# Side-chain preferences of an antibody against elongation factor 1-beta

The surface that this antibody Fv covers on elongation factor 1-beta from *Methanosarcina acetivorans* is formed mainly by the target's first and last β-strands and their neighboring loops. It mixes exposed hydrophobic side chains with acidic and basic ones.

Target sequence: MGDVAAKIKIMPESIETDLAELKEKIKAVIPAKADLHGDIVEEPIAFGLKALIVTLIVNDEEGGTEPAEEAFAKVSGVENVQVLEAYRI

Starting Fv: VH: QVQLVQSGAEVKKPGASVKVSCKASGYDFSHYDINWMRQAPGQGLEWMGWISPRKDKTTYADKFQGRVTFTLDTSISTAYMELSRLRSDDTAVYYCARLYLDSDPGPYWGQGTLVTVSS VL: DVVMTQSPLSLPVTLGQPASISCRSSQSVVYSGVTNFLHWYLQKPGQSPQLLIYLASNRASGVPDRFSGSGSGTDFTLKISRVEAEDVGVYYCMQDFHDPYTFGQGTKLEIK

Predicted starting complex, target first:
């Protein structure tokens, strides 16, 4: 079973959330079996509000995206976590 | 800009081996897998497997297991495919490709290498 | 192995008319209930394959909006709303969810 690059959207709680700090908190909780691919990207959602897009390399035999989703959801400043799409790497 | 450049056409006799190179540029070679496909004259595309510089790992399609070897030279960003014990039905254009779709407008395919196996 | 079955295999079309190509997989190609690992390529005469549609319905960069993809699970369709001369070639669907990755047999589009 090969690896998959999965895009995960993280919604901050408000437009006042410090995205630079949030990115560092998110990086700190990435599960050991997942690898960050590229940079965490900011994506505009509405006036002033931006989401973070995290691309992780995961393997379904090692739990897929679920451990990361759970870890990210517990980070202070995170409103919502959603897997968007995936690609073969 | 991403580019995969393959070695030139080869003519081989049955029983010989061929090694096709695929030189990558324009991206970090160590972060993406390289896939190999082939296409016999007038036929469809067939996947042969992939090699991962990320994990130093290979996967071969069962049809080619035991006859094909993928290798890398990361110092020159180059992937290799070697096919042994060639038969006439191995005559095909061989392609390398980076199939990852998300970042740049990928995928990127090499230009193809015609390997002709004839007595 | 996942068998990808295309229909039709030969597709003669009059310029300016629509065209439609079907692709069926012998197994589901949906990753995690969300993403269809199904792609469409065009191989023009003498060229390497080029991506048209990825993940069932997304147009690749530079692909005209007359091309569209739809479907989910095992049944997929590529449509061309108005065929142009530059659309001549062989169309392949391809799945990369299951090992081995597999291609459909190809659909040869020709102007009649």
């Amino acid at each position: 079973m090969g690896d998959v690059a999965a895009k995960i959207k993280i919604m901050p709680e408000s437009i006042e959330t410090d995205l630079a700090e949030l990115k560092e908190k998110i990086k700190a909780v990435i599960p050991a079996k997942a690898d960050l691919h590229g940079d965490i990207v900011e994506e505009p959602i509405a006036f002033g509000l931006k989401a973070l897009i995290v691309t992780l390399i995961v393997n379904d035999e090692e739990g897929g995206t679920e451990p990361a989703e759970e870890a990210f959801a517990k980070v202070s400043g995170v409103e919502n976590v959603q897997v968007l799409e995936a690609y073969r790497i | 800009q991403v580019q995969l450049v393959q070695s030139g056409a080869e003519v081989k006799k049955p029983g010989a081996s061929v090694k096709v190179s695929c030189k990558a540029s324009g991206y970090d070679f160590s972060h993406y897998d390289i896939n190999w496909m082939r296409q016999a004259p007038g036929q469809g595309l067939e996947w042969m497997g992939w090699i991962s510089p990320r994990k130093d790992k290979t996967t071969y399609a069962d049809k080619f297991q035991g006859r094909v070897t993928f290798t890398l030279d990361t110092s020159i960003s180059t992937a290799y495919m070697e096919l042994s014990r060639l038969r006439s039905d191995d005559t095909a254009v061989y392609y390398c490709a980076r199939l990852y779709l998300d970042s740049d407008p990928g995928p990127y395919w090499g230009q193809g290498t015609l390997v002709t196996v004839s007595s | 192995d996942v068998v990808m079955t295309q229909s039709p295999l030969s597709l003669p079309v009059t310029l300016g008319q629509p065209a439609s190509i079907s692709c069926r997989s012998s197994q589901s190609v949906v990753y995690s209930g969300v993403t269809n690992f199904l792609h469409w390529y065009l191989q023009k005469p003498g060229q390497s394959p080029q991506l048209l549609i990825y993940l069932a319905s997304n147009r690749a960069s530079g692909v005209p909006d007359r091309f569209s993809g739809s479907g989910s699970g095992t049944d997929f369709t590529l449509k061309i709303s108005r065929v142009e001369a530059e659309d001549v070639g062989v169309y392949y669907c391809m799945q990369d969810f299951h090992d081995p990755y597999t291609f459909g047999q190809g659909t040869k589009l020709e102007i009649k």

All structures and binding changes here are computed, not measured, by a structure prediction model that rates each variant's interface. Binder residues are marked HC (heavy chain) or LC (light chain) and numbered sequentially along each chain; unmarked residues belong to the target. Each trial modifies the current lead, initially the starting Fv, and is compared with it.

## The loops around the target's last strand

Trial 1 combines HC Tyr100Gly with LC Thr35Ile/Phe97Val. The tyrosine lies against Ala5, Tyr87 and Ile89, the threonine hydrogen-bonds to the Ala86 backbone, and the phenylalanine's backbone bonds to Arg88. The variant ranks worse. The isoleucine meets Glu85 and Ala86 and the valine keeps the backbone bond, but the glycine only grazes Arg88 and Ile89. Losing the tyrosine ring is a plausible cause, though this trial does not isolate it.

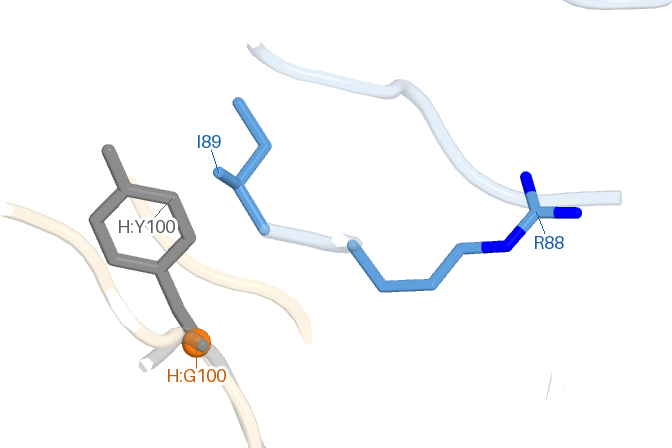
HC Tyr100Gly near Arg88 and Ile89, with the old binder laid onto the new pose, the old side chain in gray, the new residue in orange and the target in blue. Each close-up shows one of several predicted models, with close polar atoms joined by dashes; the text follows the consensus of the predictions, so the two can differ.

Trial 2, HC Asp102Gln, neutralizes a residue that forms a salt bridge with Lys7, touches Tyr87 and sits near the like charge of Glu85. The modelled interface deteriorates sharply. The model cannot place the binder with confidence, so new contacts cannot be read. The attraction to Lys7 may matter more than any repulsion from Glu85.

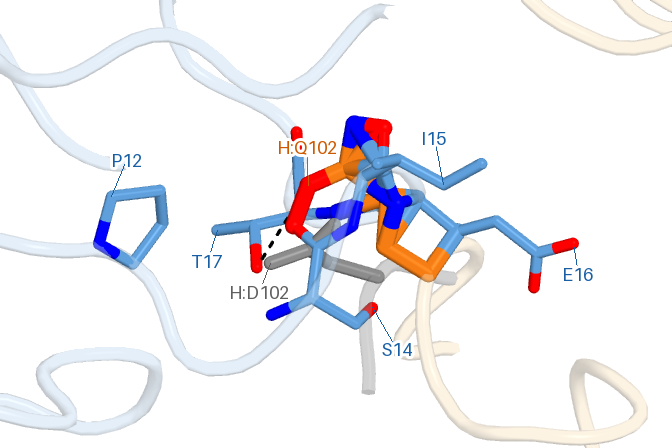
HC Asp102Gln, with the old binder laid onto the new pose and Pro12, Ser14, Ile15, Glu16 and Thr17 drawn.

Trial 3 joins HC Asp33Asn to LC Val34Thr/Phe97Val. HC Asp33 rests against Ile89, LC Val34 has no persistent contact, and LC Phe97 bonds to Arg88 through its backbone. The combination is computed to be unfavorable. The asparagine adds a hydrogen bond to the Ile89 backbone and the Arg88 bond survives. HC Arg54 and HC Lys55 gain salt bridges to Asp35, while HC Tyr32 loses its bond to His37 and its packing with Ile89. These mixed changes do not explain the result.

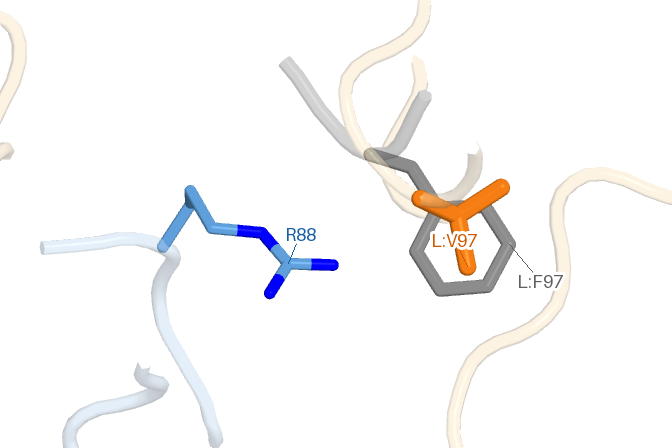
LC Phe97Val beside Arg88.

Trial 4, HC Leu101Ile, alters a CDR-H3 residue that leans on Tyr87. It scores above the starting Fv and becomes the current lead. The isoleucine touches the same tyrosine, so the contacts offer no clear reason, although its β-branched shape may fit the ring better or steady the loop.

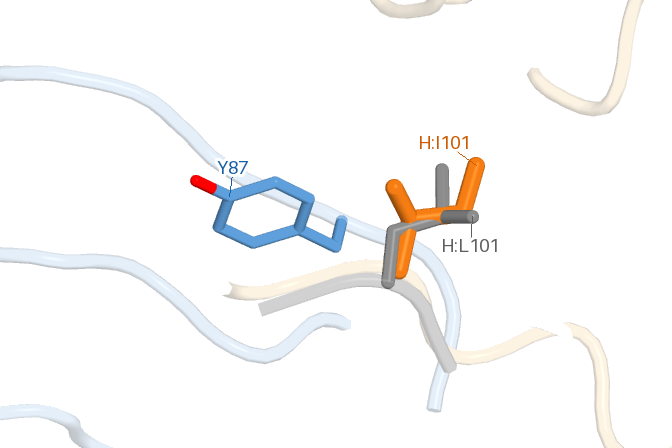
HC Leu101Ile beside Tyr87.

Trial 5 makes HC Asp33Asn with LC Phe97Val/His98Gln. The aspartate touches Ile89 and shares a backbone hydrogen bond with it, the phenylalanine's backbone bonds to Arg88, and the histidine has no stable partner. The modelled interface improves, and all three swaps are carried forward. The asparagine bonds to the Ile89 backbone, the valine preserves the Arg88 bond, and the glutamine brushes Arg88. Two of these swaps also appear in trial 3, but both the third swap and the background differ, so no single change can take the credit.

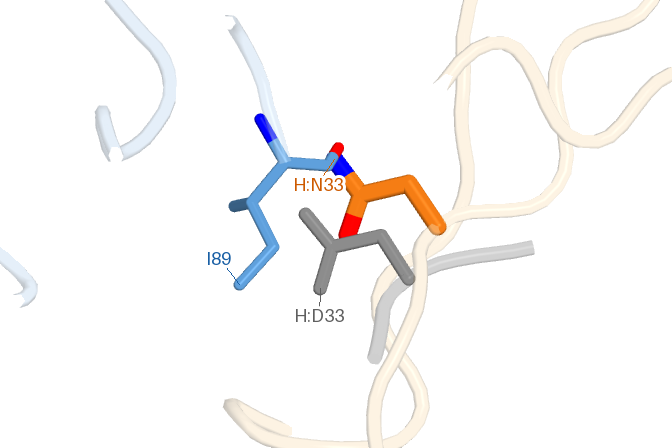
HC Asp33Asn beside Ile89.

## The light-chain face, from Arg88 to Asp60

Trial 6, LC Tyr101Glu, puts an acid in place of a CDR-L3 ring that lies against Arg88. By the model, this variant is far less likely to bind. The glutamate does form a salt bridge with Arg88, but the arginine loses its packing with LC Phe37 and its bond to the LC Val97 backbone. The ring probably holds Arg88 where those partners can reach it, a service that opposite charge alone does not provide.

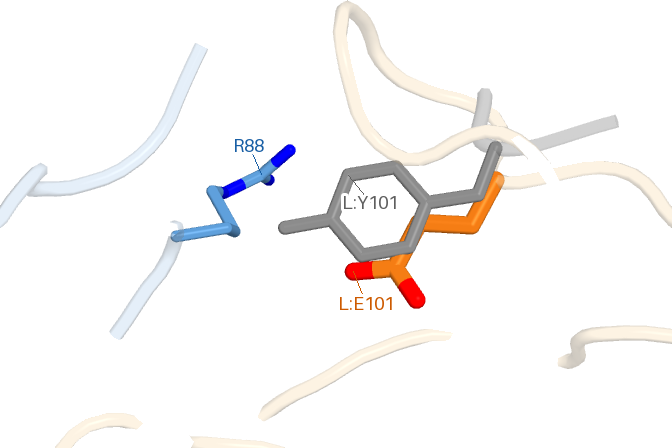
LC Tyr101Glu beside Arg88.

Trial 7 tests LC Thr35Ile alone. In the current lead, this CDR-L1 threonine only skims Leu84, Glu85 and Ala86. The variant ranks far better and takes over as the current lead. The isoleucine settles against Glu85, plausibly because a larger nonpolar group can cover the hydrocarbon portion of a glutamate. Elsewhere, HC Lys57 pairs with Glu61, LC Ser32 bonds to Thr65 and LC Asp99 bonds to the Met1 backbone, suggesting a wider adjustment of the pose. In trial 1, the accompanying swaps may have masked this benefit.

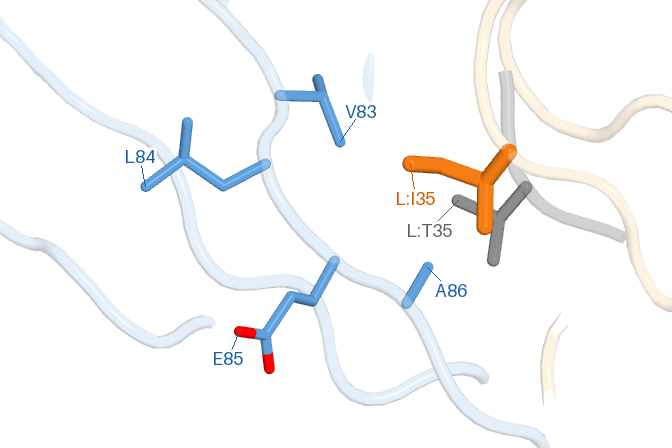
LC Thr35Ile alongside Val83, Leu84, Glu85 and Ala86.

Trial 8 combines HC His31Met with LC Ser32Gln/Phe37Tyr. The histidine lightly touches Ile89, the serine bonds to Thr65, and the phenylalanine sits among Val4, Ala86 and Arg88. The set is computed to be strongly unfavorable. The methionine and glutamine make only glancing contacts, and the tyrosine bonds to the Ala86 backbone but leaves Val4. Losing the Thr65 bond or placing a hydroxyl in a nonpolar patch could each be responsible.

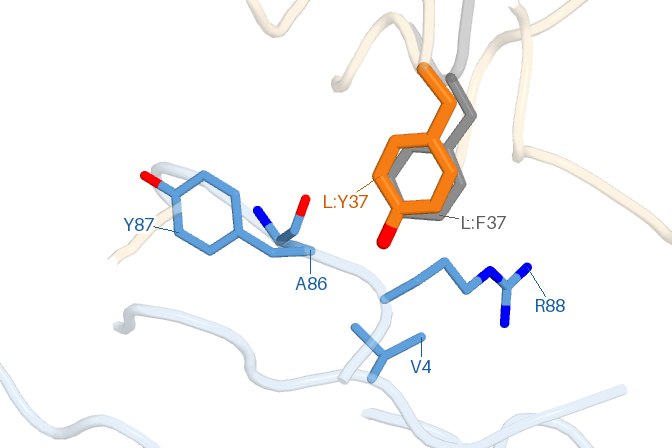
LC Phe37Tyr with Val4, Ala86, Tyr87 and Arg88.

Trial 9, LC Tyr31Ile, replaces a side chain that covers Val4 and Ala86 and hydrogen-bonds to Asp60. It scores far below the current lead. The isoleucine scarcely reaches Asp60 and Arg88, and LC Phe37 also loses Val4. Hydrophobicity alone seems insufficient here, where tyrosine offers both a broad ring and a polar tip.

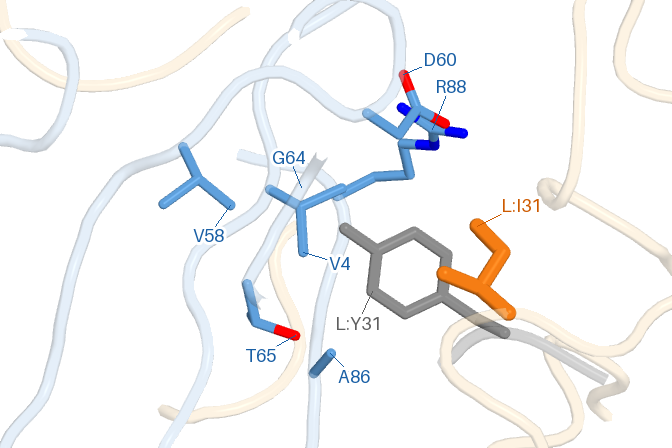
LC Tyr31Ile with nearby residues including Val4, Asp60, Ala86 and Arg88.

## The center of the interface, around Tyr87

Trial 10 makes HC Tyr100Gly on its own, removing the ring that spans Ala5, Tyr87 and Ile89. The modelled interface deteriorates greatly. The glycine has only faint contact with Arg88 and Ile89, and the salt bridge from HC Asp102 to Lys7 disappears. The tyrosine probably both fills this hydrophobic patch and supports CDR-H3, which glycine would leave more flexible.

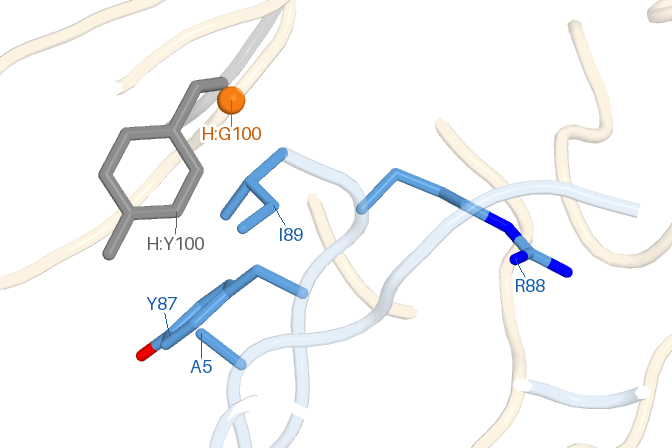
HC Tyr100Gly with Ala5, Tyr87, Arg88 and Ile89.

Trial 11, LC Phe37Val, shortens the side chain that meets Val4, Ala86 and Arg88. The variant ranks worse. Valine makes no lasting contact with the target, presumably because it is too short to reach the surface that the ring covers.

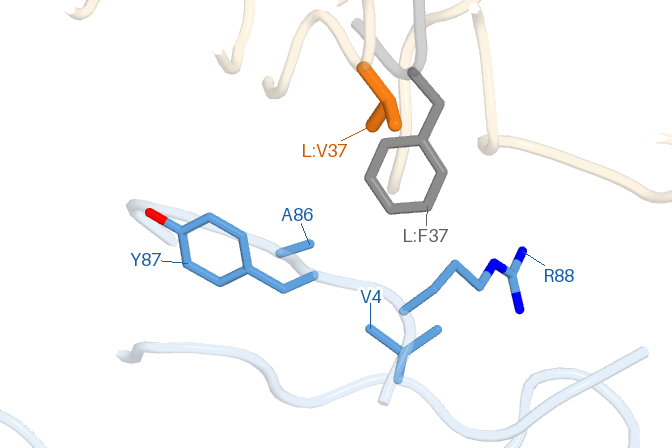
LC Phe37Val with Val4, Ala86, Tyr87 and Arg88.

Trial 12 is LC Asp96Trp, at a CDR-L3 position that touches Arg88 and bonds to it through the backbone. The swap is computed to be highly unfavorable. Tryptophan keeps those contacts and adds Tyr87, yet HC Asp102 loses its salt bridge to Lys7. The bulky indole may displace CDR-H3, so that added packing costs an interaction elsewhere.

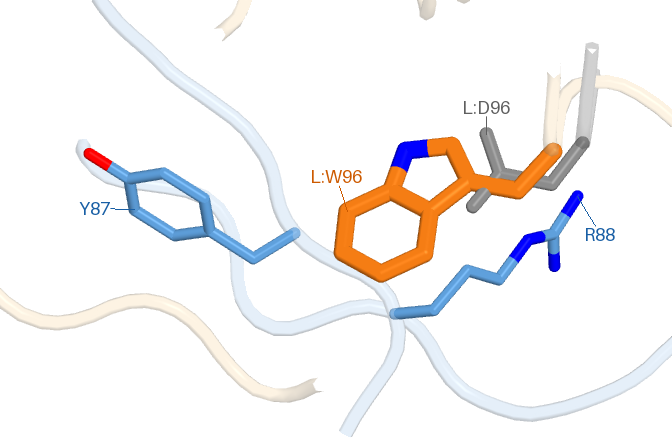
LC Asp96Trp beside Tyr87 and Arg88.

Trial 13 brings together HC Lys55Arg/Tyr100Ile and LC Tyr101Leu. The lysine pairs with Asp3, the HC tyrosine covers Ala5, Tyr87 and Ile89, and the LC tyrosine flanks Arg88. The result scores far below the current lead. The arginine retains the Asp3 bridge, but the isoleucine misses Ala5, the leucine has no steady hold on the target, and the Lys7 bridge is lost. Aliphatic groups appear to be poor substitutes for these rings, though the individual effects are not separated.

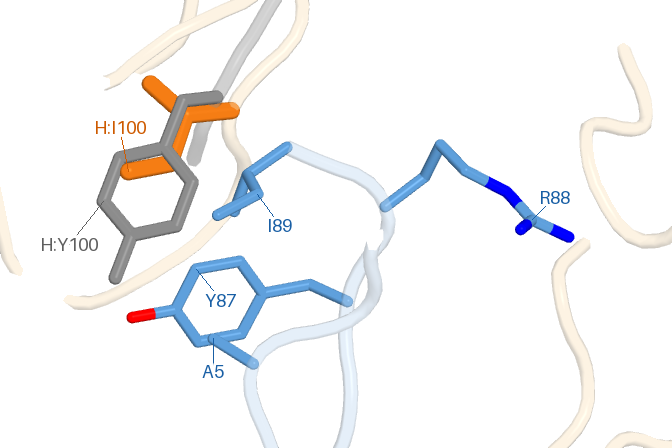
HC Tyr100Ile with Ala5, Tyr87, Arg88 and Ile89.

Trial 14 applies HC Ile101Lys/Asp102Trp and LC Phe37Val. Both HC residues touch Tyr87, the aspartate also pairs with Lys7, and the phenylalanine contacts Val4, Ala86 and Arg88. The model finds binding much less likely and settles on no reliable arrangement. Removing the acid and adding a positive charge near Lys7 may compound the loss seen with LC Phe37Val alone.

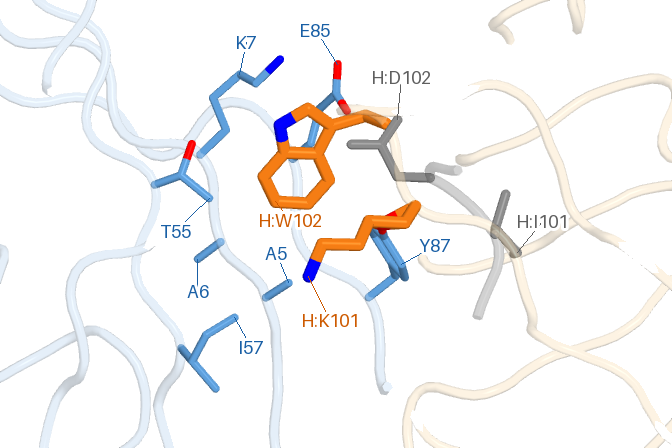
HC Ile101Lys/Asp102Trp with residues including Ala5, Lys7, Glu85 and Tyr87.

## Around the target's two termini

Trial 15, HC Tyr32Met, changes a CDR-H1 residue that now just brushes Ile89. The ranking is essentially unchanged, and the current lead is retained. Methionine makes the same marginal contact, consistent with a peripheral position. The links to Glu61 and Met1 disappear, which suggests that neither is essential.

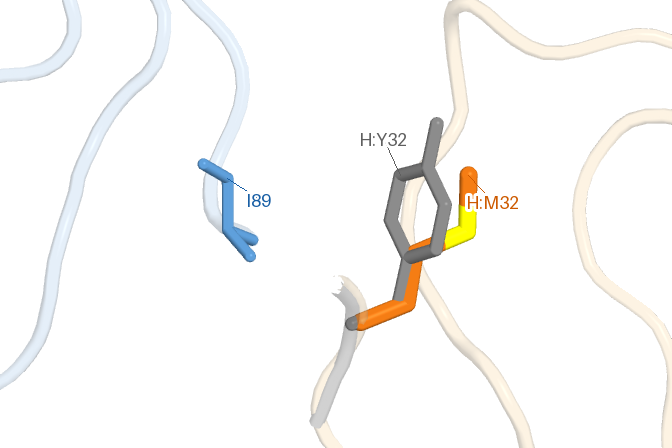
HC Tyr32Met beside Ile89.

Trial 16 combines HC Asn33Trp/Tyr100Met with LC Ser32Thr. The asparagine bonds to the Ile89 backbone, the tyrosine lies across Ala5, Tyr87 and Ile89, and the serine bonds to Thr65. The variant ranks far worse, and its placement is too uncertain to assign contacts. Crowding at Ile89 and loss of the tyrosine ring are both possible causes.

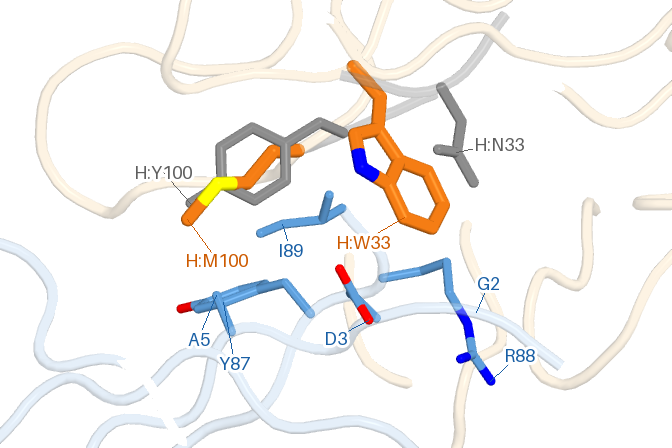
HC Asn33Trp/Tyr100Met with Gly2, Asp3, Ala5, Tyr87, Arg88 and Ile89.

Trial 17, LC Asp99Tyr, replaces the residue that hydrogen-bonds to the Met1 backbone. The modelled interface deteriorates severely. The tyrosine rests on Met1 and bonds to the Gly2 backbone, while HC Trp50 loses Gly2 and HC Lys57 loses Glu61. A large ring may reposition the target's amino terminus, which a small acid could suit better.

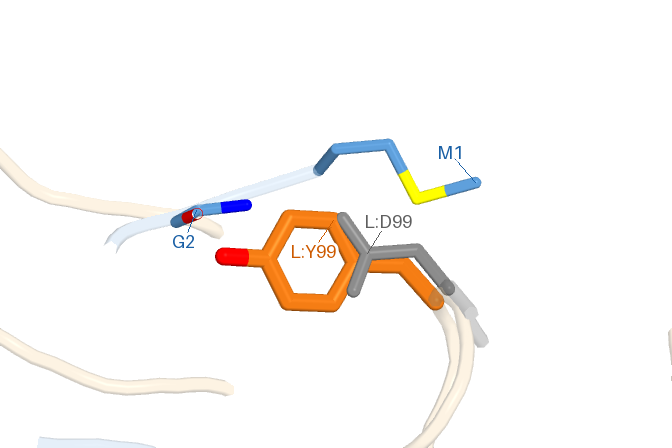
LC Asp99Tyr beside Met1 and Gly2.

Trial 18 pairs HC Lys55Arg/Tyr100Gly with LC Ala60Phe. The lysine bridges to Asp3, the tyrosine contacts Ala5, Tyr87 and Ile89, and the alanine has no regular target contact. The combination probably ranks worse and is not kept. The arginine maintains the bridge, the phenylalanine finds no partner, and the glycine hardly reaches the target. HC Asn33 also loses its Ile89 bond and HC Ile101 loses Tyr87. The missing ring is the likeliest liability, given trial 10.

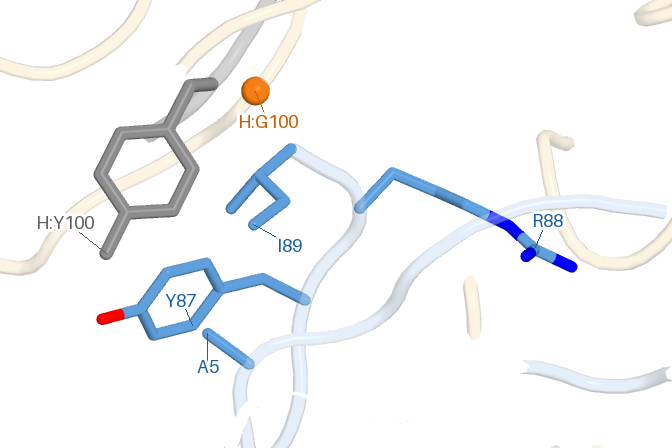
HC Tyr100Gly with Ala5, Tyr87, Arg88 and Ile89.

## The interface as a whole

The best design in the series is that of trial 7, which carries HC Asp33Asn/Leu101Ile and LC Thr35Ile/Phe97Val/His98Gln. It ranks far better than the starting Fv, and its interface is predicted with confidence.

Its sequence: VH: QVQLVQSGAEVKKPGASVKVSCKASGYDFSHYNINWMRQAPGQGLEWMGWISPRKDKTTYADKFQGRVTFTLDTSISTAYMELSRLRSDDTAVYYCARLYIDSDPGPYWGQGTLVTVSS VL: DVVMTQSPLSLPVTLGQPASISCRSSQSVVYSGVINFLHWYLQKPGQSPQLLIYLASNRASGVPDRFSGSGSGTDFTLKISRVEAEDVGVYYCMQDVQDPYTFGQGTKLEIK

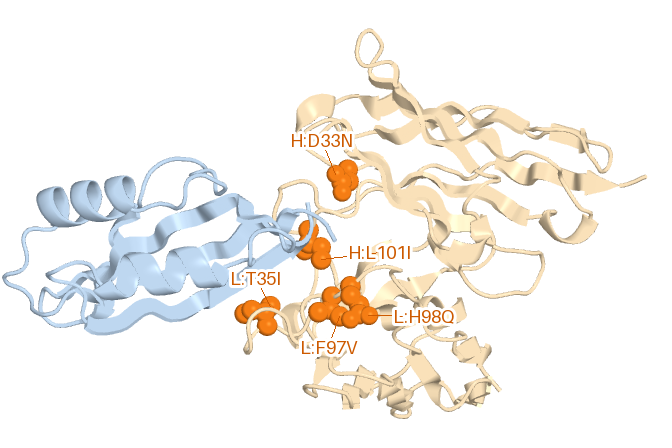
The whole final complex, with the target in pale blue, the binder in pale orange and the side chains that differ from the start as orange spheres.

The predictions favor a binder that lines the target's first and last strands with aromatic rings: HC Tyr100 over Ala5, Tyr87 and Ile89, LC Tyr31 and LC Phe37 over Val4 and Ala86, and LC Tyr101 against Arg88. They favor isoleucine at HC 101 beside Tyr87 and especially at LC 35 beside Glu85. Aspartate is preferred to the alternatives tried at HC 102 opposite Lys7, at LC 96 beside Arg88 and at LC 99 near Met1. Basic CDR-H2 residues face Asp3, Asp35 and Glu61, although no trial tests them alone. There appears to be more freedom at HC 32, on the rim, and at LC 97, which bonds through its backbone.

The predictions disfavor trading the central rings for glycine or aliphatic side chains, neutralizing the partner of Lys7, and putting bulky aromatics in place of the small acids. They also argue against pursuing a new salt bridge or extra packing when it disturbs the existing contacts around Arg88 or Lys7.